# Mutating a minibinder against an FHA domain-containing protein

The target, an FHA domain-containing protein from a Phycisphaerae bacterium (possibly a single domain of it): MASLLIISGPNDGEFYSIKGDTLIGRGDDCTIQIADERASRHHSKVVIDSSVMVPGTNVAKKRFILSDMGSSNGTYSNGSPIDGEQVLKDGQTIGIGGTTILFTTRDYTTAEEALEEITNIGQGTLADAPSHWPMSDSWREERTVTD

The starting design, an 80-residue minibinder: RRYRIDSKEELVAFARRNFRALREEARRRGVRELPFEYRDAEDGRPVRARVQLIPLKGVAFVLLHDERRGIQDLYVFRLQ

The predicted pose of the binder on its target:
Amino acid sequence: MASLLIISGPNDGEFYSIKGDTLIGRGDDCTIQIADERASRHHSKVVIDSSVMVPGTNVAKKRFILSDMGSSNGTYSNGSPIDGEQVLKDGQTIGIGGTTILFTTRDYTTAEEALEEITNIGQGTLADAPSHWPMSDSWREERTVTD
Amino acid sequence: RRYRIDSKEELVAFARRNFRALREEARRRGVRELPFEYRDAEDGRPVRARVQLIPLKGVAFVLLHDERRGIQDLYVFRLQ
């Protein structure tokens, strides 16, 4: 299961479970209607892709694919404009106008549940062990130098 | 107008300690993100970063966008 939590903008605090193809925008025909004046009527779309199997099993590997619907101001993934389709990763953000949305694959049913768990993950002190959301750049992936 | 900090860790600590003041500064400037510069831990080169500070229901989100690598880190803590 995956969810969208609006963390910034006119709709902050709103929480949505992704149950199917999810159109986001100002239009009243969107799955998620936002009041952001900088958003297009049909701004962004999240599609569930189950066509890939978990290696060595018959279990579908669900991927959530973000795309821009030809919006005036673009769709942003982790602060960068997307070009084409992009597979969403747990803990990343989606930017639409002034609206910031947190994507999560964790099992939450309410915004309050999600916020409580997210803050528990991030409660480490910055001085001791700063907490990172899992989708952040991994220093391990960029460290190829020994010595 | 850019905040200069020695490291990413110090930037995040600075943002946590000064969360509300930085939010007010961004509002005063009419921007959503504040520009920072810090030194890369691996090569010592300056990294330009954009930092967004988002409060929601007693929780603070700090989004640090690294302009050099085109990546974003997310830090979360309870507002004091």

At the starting site, binder I54, L56, V59 and F61 covered a largely hydrophobic patch around target I7 and L115, beside a salt bridge from binder K57 to target E112. Binder R50, H65 and Q72 hydrogen-bonded to a more polar region comprising target N78, G79 and T93.

Every structure and outcome here reflects a computational prediction, not a laboratory measurement. Each candidate was made from the parent sequence, the best design at that point, and its mutations were carried forward only if it improved on that parent.

## L56→Q

Binder L56, on strand 3, lay against target I7, D12, G13 and L115. Versus the parent sequence, L56→Q was predicted to bind far worse. No reliable pose emerged, probably because a polar amide is costly to bury against hydrophobic side chains.

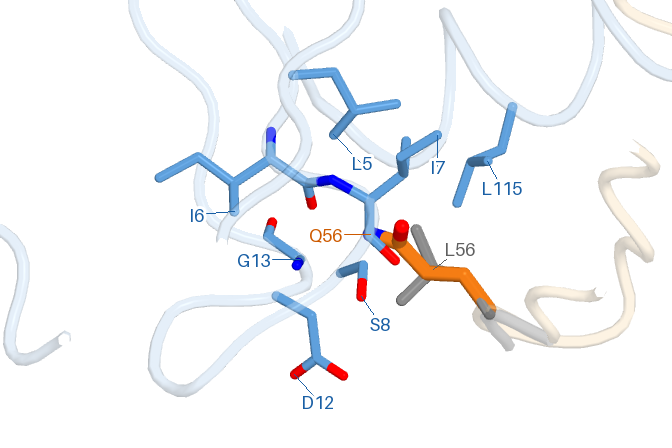
L56→Q overlaid on the parent's pose, with the old side chain gray, the new one orange, and target residues including I7 and L115 blue. Only one of the repeated predictions is pictured each time, with dashes for its possible hydrogen bonds; the discussion ignores those that don't recur across predictions.

## P55→A

Binder P55, also on strand 3, only grazed target I7. The candidate carrying P55→A outperformed the parent sequence in predicted binding and replaced it. Alanine made no lasting contact, but the binder repositioned. Proline lacks a backbone NH and restricts geometry, so removing it may have relaxed the strand between I54 and L56.

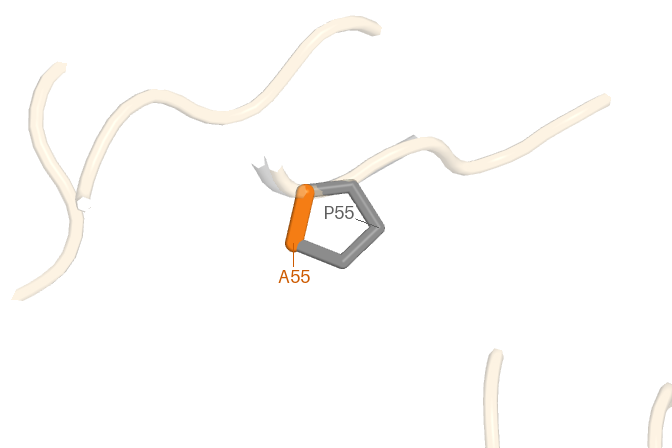
P55→A, with the old binder overlaid on the new pose.

## D6→N and F14→Y

Binder loop residue D6 brushed target S138, while F14 in helix 1 rested on target W139. Together, D6→N and F14→Y neither helped nor hurt predicted binding appreciably, and were not kept. Tyrosine retained W139 and added target M135, suggesting that either aromatic ring could serve.

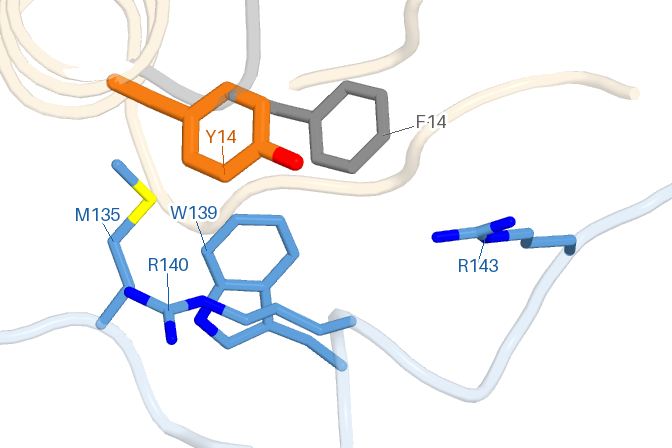
F14→Y beside target M135 and W139.

## G70→T

Binder G70, on strand 5, lightly touched target S80. Following G70→T, the target was expected to be bound far worse than by the parent sequence. T70 formed a backbone hydrogen bond to S80, but the pose moved and binder I54 lost target T100. A branched residue may have distorted a backbone suited to glycine.

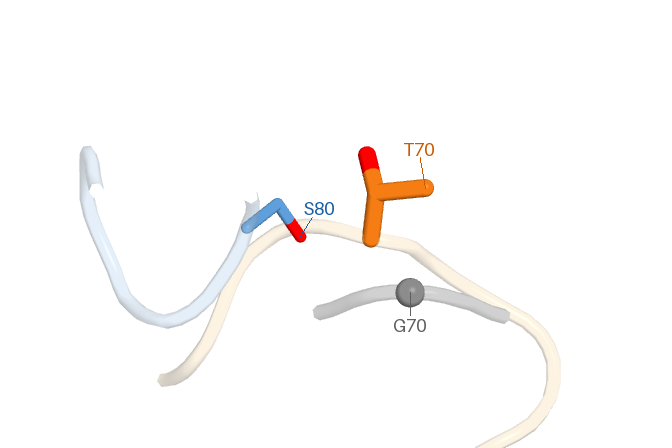
G70→T beside target S80.

## Q72→S and L74→N

On strand 5, binder Q72 contacted target N78 and hydrogen-bonded to T93, while binder L74 skimmed target G91, L102, Q123 and G124. Versus the parent sequence, Q72→S with L74→N was predicted to bind worse. Serine bonded to the N78 backbone instead of T93, asparagine made only glancing contacts, and binder H65 left target G79. Serine may have been too short to reach T93, though either mutation could have been responsible.

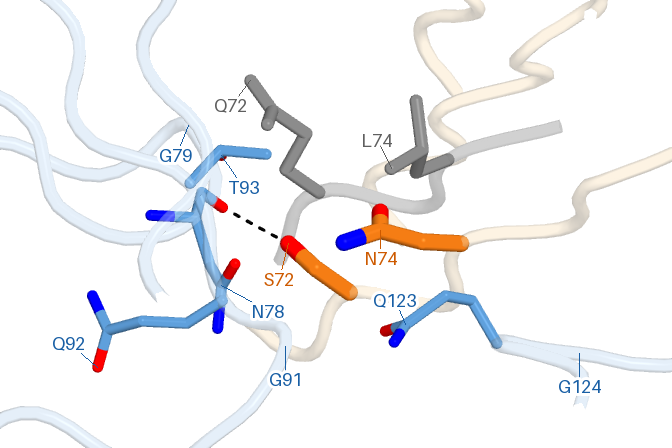
Q72→S and L74→N near target N78, T93 and Q123.

## F61→Q

Binder F61, on strand 4, pressed against target I7 and L115. The candidate carrying F61→Q fell far below the parent sequence in predicted binding. It could not be placed with confidence, suggesting that this patch needed nonpolar cover from position 61 as well as 56.

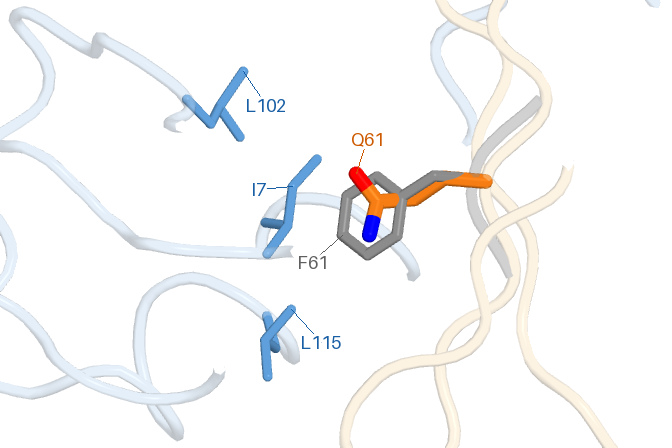
F61→Q overlaid on the parent's pose near target I7, L102 and L115.

## E42→R, H65→Y and Q72→E

Binder loop residue E42 had no stable contact, H65 on strand 4 lay against target G79, and Q72 engaged target N78 and T93. Combining E42→R, H65→Y and Q72→E hurt predicted binding greatly. Tyrosine met N78 and G79, but neither R42 nor E72 held the target. Losing the T93 hydrogen bond plausibly contributed, since glutamate lacks glutamine's side-chain donor.

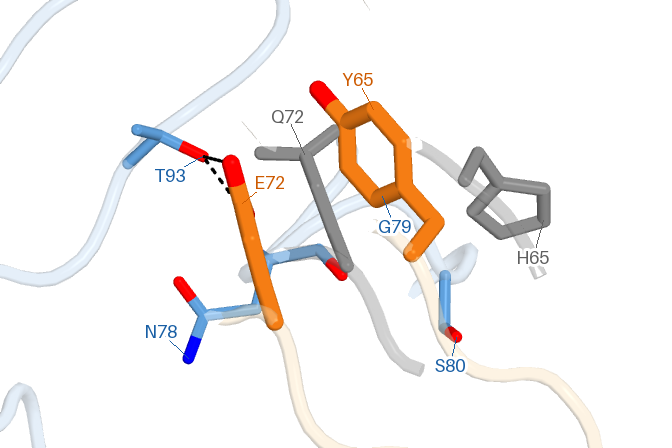
H65→Y and Q72→E near target N78, G79 and T93.

## R17→L, L56→R and Q72→S

Binder R17 in helix 1 had no regular partner, L56 occupied the target's I7 and L115 patch, and Q72 bonded to target T93. Following R17→L, L56→R and Q72→S, binding was expected to be far worse. No dependable pose remained. A charge in the hydrophobic patch was the likeliest cause, given the earlier sensitivity of position 56.

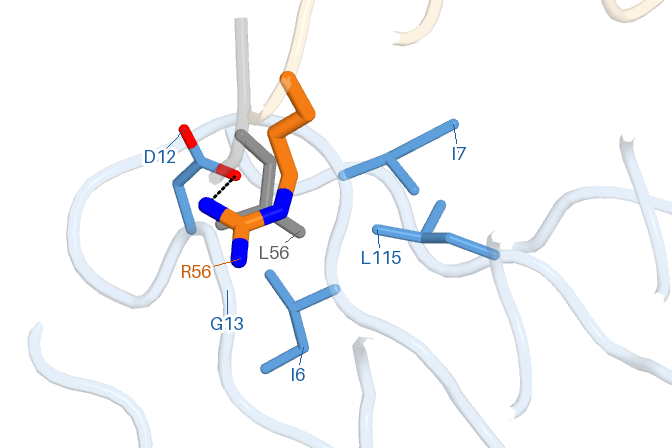
L56→R near target I7, D12, G13 and L115.

## K8→R

Binder K8, in helix 1, made no persistent target contact. Versus the parent sequence, K8→R was predicted to bind worse. Arginine made none either, yet the binder moved and its I54 left target T100. Local contacts did not explain why so conservative a mutation mattered.

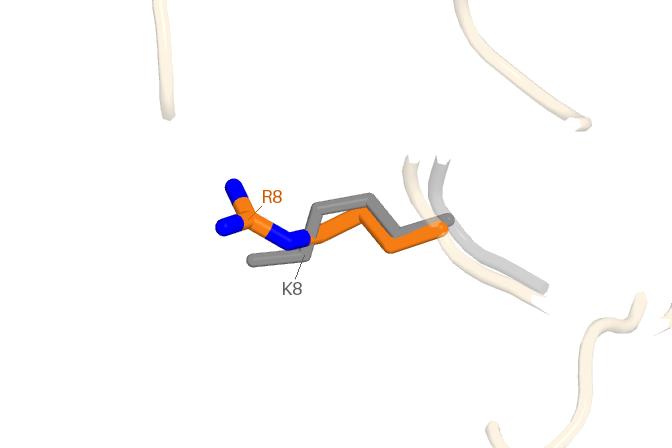
K8→R, with the old binder overlaid on the new pose.

## R16→G

Binder R16, further along helix 1, also lacked a stable partner. The candidate carrying R16→G underperformed the parent sequence in modelled binding. Glycine only brushed target W133 in an altered pose, and its flexibility may have weakened the helix.

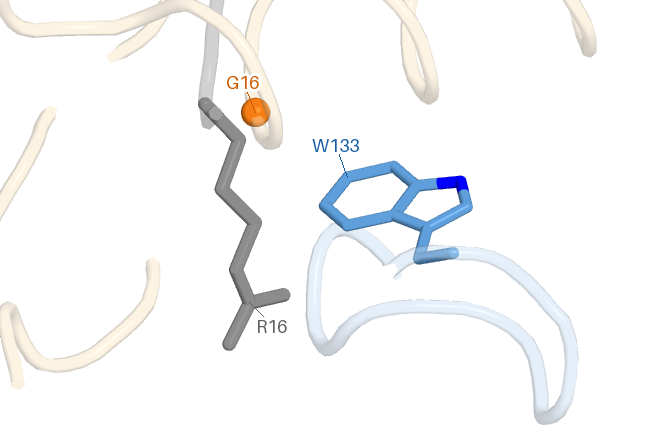
R16→G near target W133.

## R4→N, E9→Y and Q72→R

Binder R4 on strand 1 touched target E142, E9 in helix 1 had no steady partner, and Q72 engaged target N78 and T93. Together, R4→N, E9→Y and Q72→R hurt predicted binding severely. N4 lost contact and Y9 grazed target W133. R72 lay against target N78 and G79, bonding backbone to backbone with N78, but gave up T93. That exchange may have been unfavorable, although it was not tested alone.

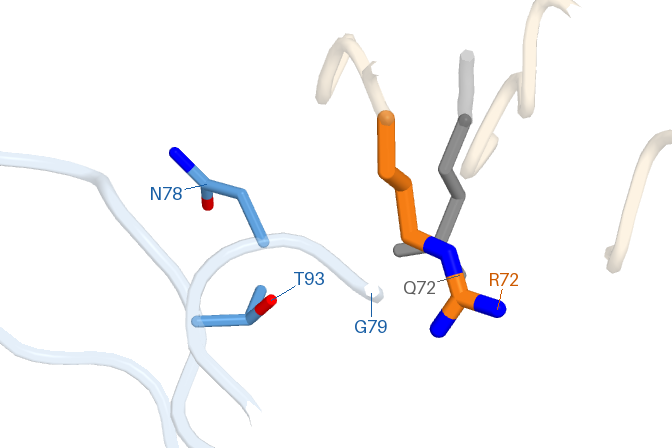
Q72→R near target N78, G79 and T93.

## L56→Y

Binder L56 sat among target I7, D12, G13 and L115. Following L56→Y, the target was expected to be bound far more weakly. The pose became uncertain, as with glutamine and arginine, suggesting that the site favored leucine's size and shape along with its nonpolar character.

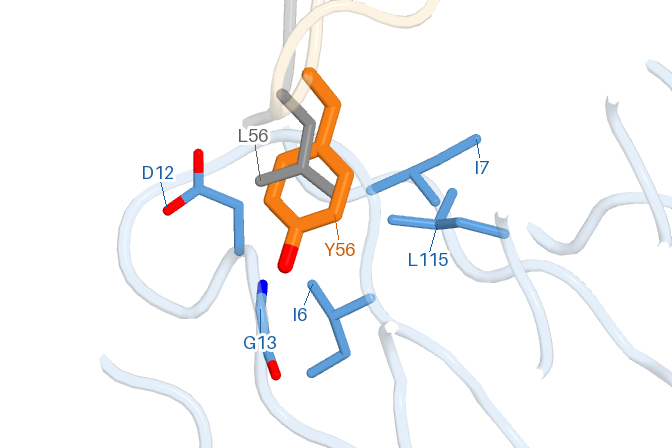
L56→Y near target I7, D12, G13 and L115.

## D6→P

Binder D6 made only slight contact with target S138. Versus the parent sequence, D6→P was predicted to bind worse. In the shifted pose, binder P6 and L11 met target W133, while binder A13 and F14 reached target A129 and P130, respectively. Proline may have forced a less favorable loop shape despite the added contacts.

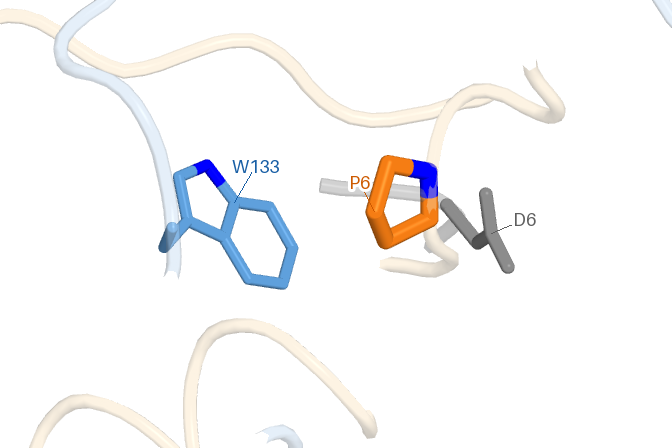
D6→P near target W133, with the old binder overlaid on the new pose.

## R1→F, R29→M and Y75→R

Binder R1 formed a salt bridge with target D147, R29 in helix 1 had no lasting contact, and Y75 on strand 5 skimmed target Q123. The candidate carrying R1→F, R29→M and Y75→R greatly underperformed the parent sequence in predicted binding. F1 rested on target V145, while M29 and R75 found no stable partners. Losing the salt bridge or the strand's aromatic ring could have contributed.

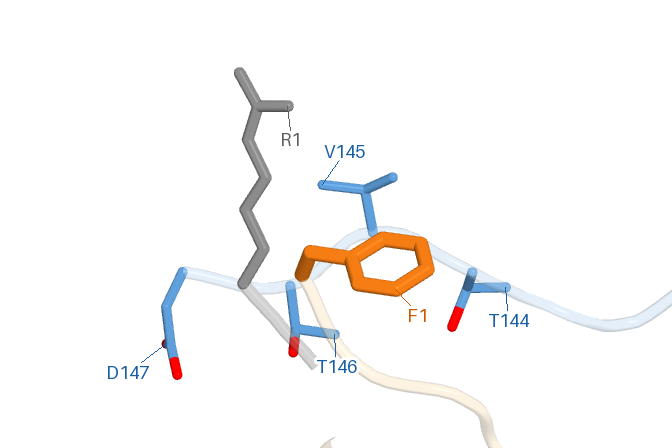
R1→F near target V145 and D147.

## Q72→F and F77→S

On strand 5, binder Q72 engaged target N78 and T93, and binder F77 just reached target T119. Pairing Q72→F with F77→S hurt predicted binding badly. No reliable pose was found. Phenylalanine could not supply glutamine's hydrogen bond, and serine may have removed packing that supported the binder's fold.

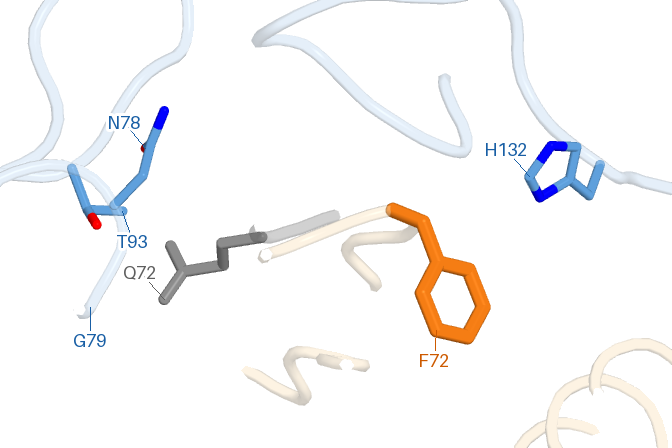
Q72→F overlaid on the parent's pose near target N78, G79 and T93.

## R29→D and K57→R

Binder R29 lacked a steady contact, whereas loop residue K57 paired with target E112 and leaned on L115. Following R29→D and K57→R, the target was expected to be bound better, and both mutations entered the parent sequence. R57 kept lysine's contacts and added packing and a hydrogen bond at the target G13 backbone. D29 found no partner, while binder Y3 and F77 gained target E141 and L126, respectively. Arginine's longer reach and extra donors may have helped, but its effect was not isolated.

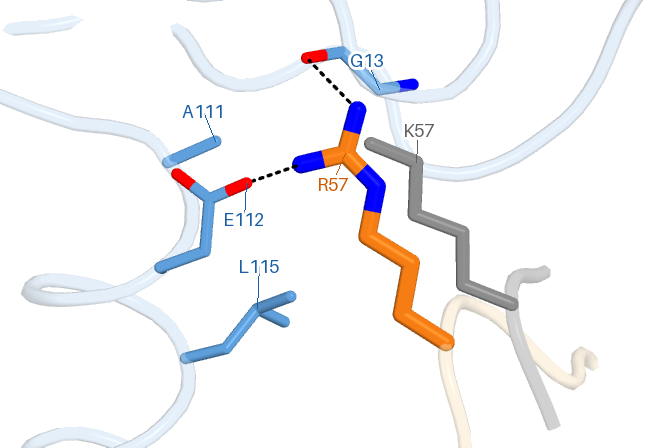
K57→R near target G13, E112 and L115.

## R1→Q, Y3→S and R57→N

Binder R1 now touched target R143, Y3 on strand 1 engaged target E141 and R143, and R57 spanned target G13, E112 and L115. Versus the parent sequence, R1→Q, Y3→S and R57→N together were predicted to bind far worse. Q1 and S3 disengaged, N57 kept only L115, and binder F14 left target W139. The lost E112 salt bridge and N-terminal contacts were both plausible causes.

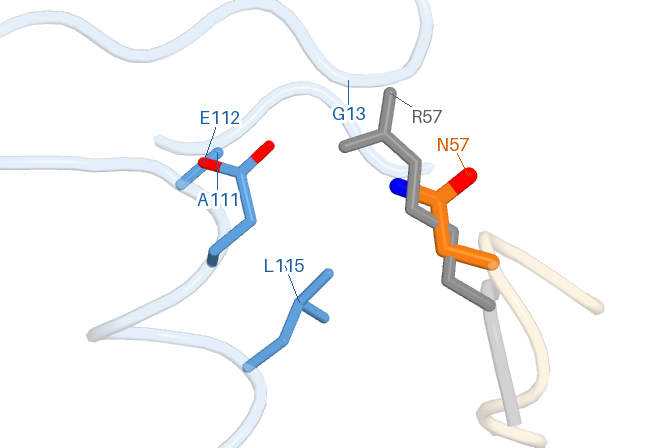
R57→N near target G13, E112 and L115.

## I5→F, D6→N and I71→E

Binder I5 on strand 1 rested on target W139, while D6 and strand 5 residue I71 had no consistent contacts. The candidate carrying I5→F, D6→N and I71→E outperformed the parent sequence in predicted binding and took its place. F5 met target S136, N6 grazed target M135, and E71 had no partner. As the pose shifted, binder F14 lost target W139 and binder R57 lost target G13. These contacts did not explain the gain or single out a mutation.

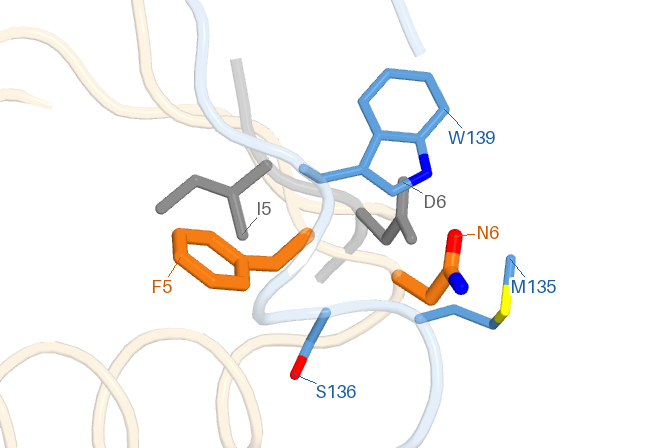
I5→F and D6→N near target M135, S136 and W139.

## R32→F and R57→I

Binder loop residue R32 lay against target G98, and R57 still held target E112 and L115. Together, R32→F and R57→I hurt predicted binding greatly. F32 kept G98 and added target R38. I57 touched E112 but could not pair with its charge, and lost L115. As with asparagine, the missing salt bridge was a likely but unproven cause.

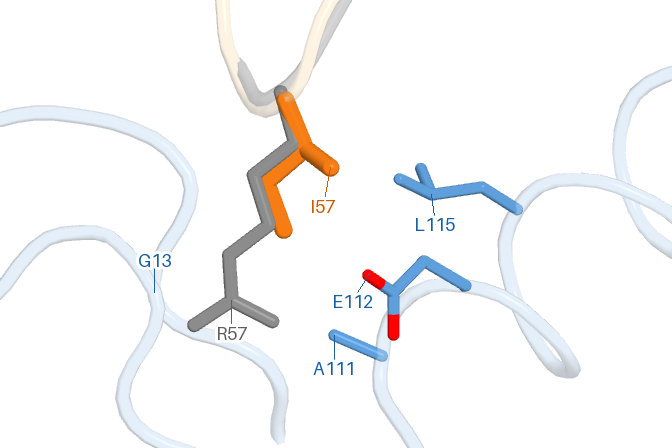
R57→I near target G13, E112 and L115.

## The final design and what the target wanted

The best design carried I5→F, D6→N, R29→D, P55→A, K57→R and I71→E. It was predicted to bind far better than the starting design, with a confidently modelled interface.

Its sequence: RRYRFNSKEELVAFARRNFRALREEARRDGVRELPFEYRDAEDGRPVRARVQLIALRGVAFVLLHDERRGEQDLYVFRLQ

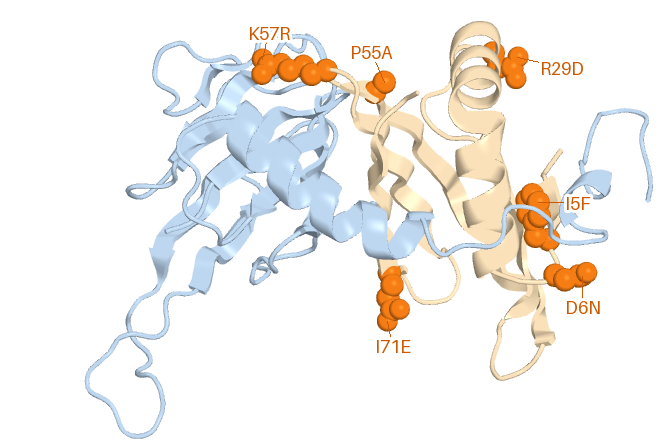
The final complex, with the target pale blue, the binder pale orange, and side chains that differ from the start as orange spheres.

The predictions most clearly favored nonpolar cover over target I7 and L115, supplied by binder L56 and F61 with I54 and V59 alongside. Glutamine at either central position, or tyrosine at 56, was strongly disfavored. Alanine served better than proline at 55, even without a steady target contact.

Around that core, the favored designs had a long, positive side chain at binder 57 to pair with target E112. They also kept binder H65 near target G79 and a neutral amide, Q72, to hydrogen-bond with target N78 and T93. These preferences were less certain, because those positions changed only alongside others.

Elsewhere in the binder, the predictions argued against threonine at 70, proline at 6, glycine at 16 and arginine at 8. Added contacts alone were a poor guide: the favored designs preserved the hydrophobic core, the neighboring salt bridge and the polar hydrogen bonds together.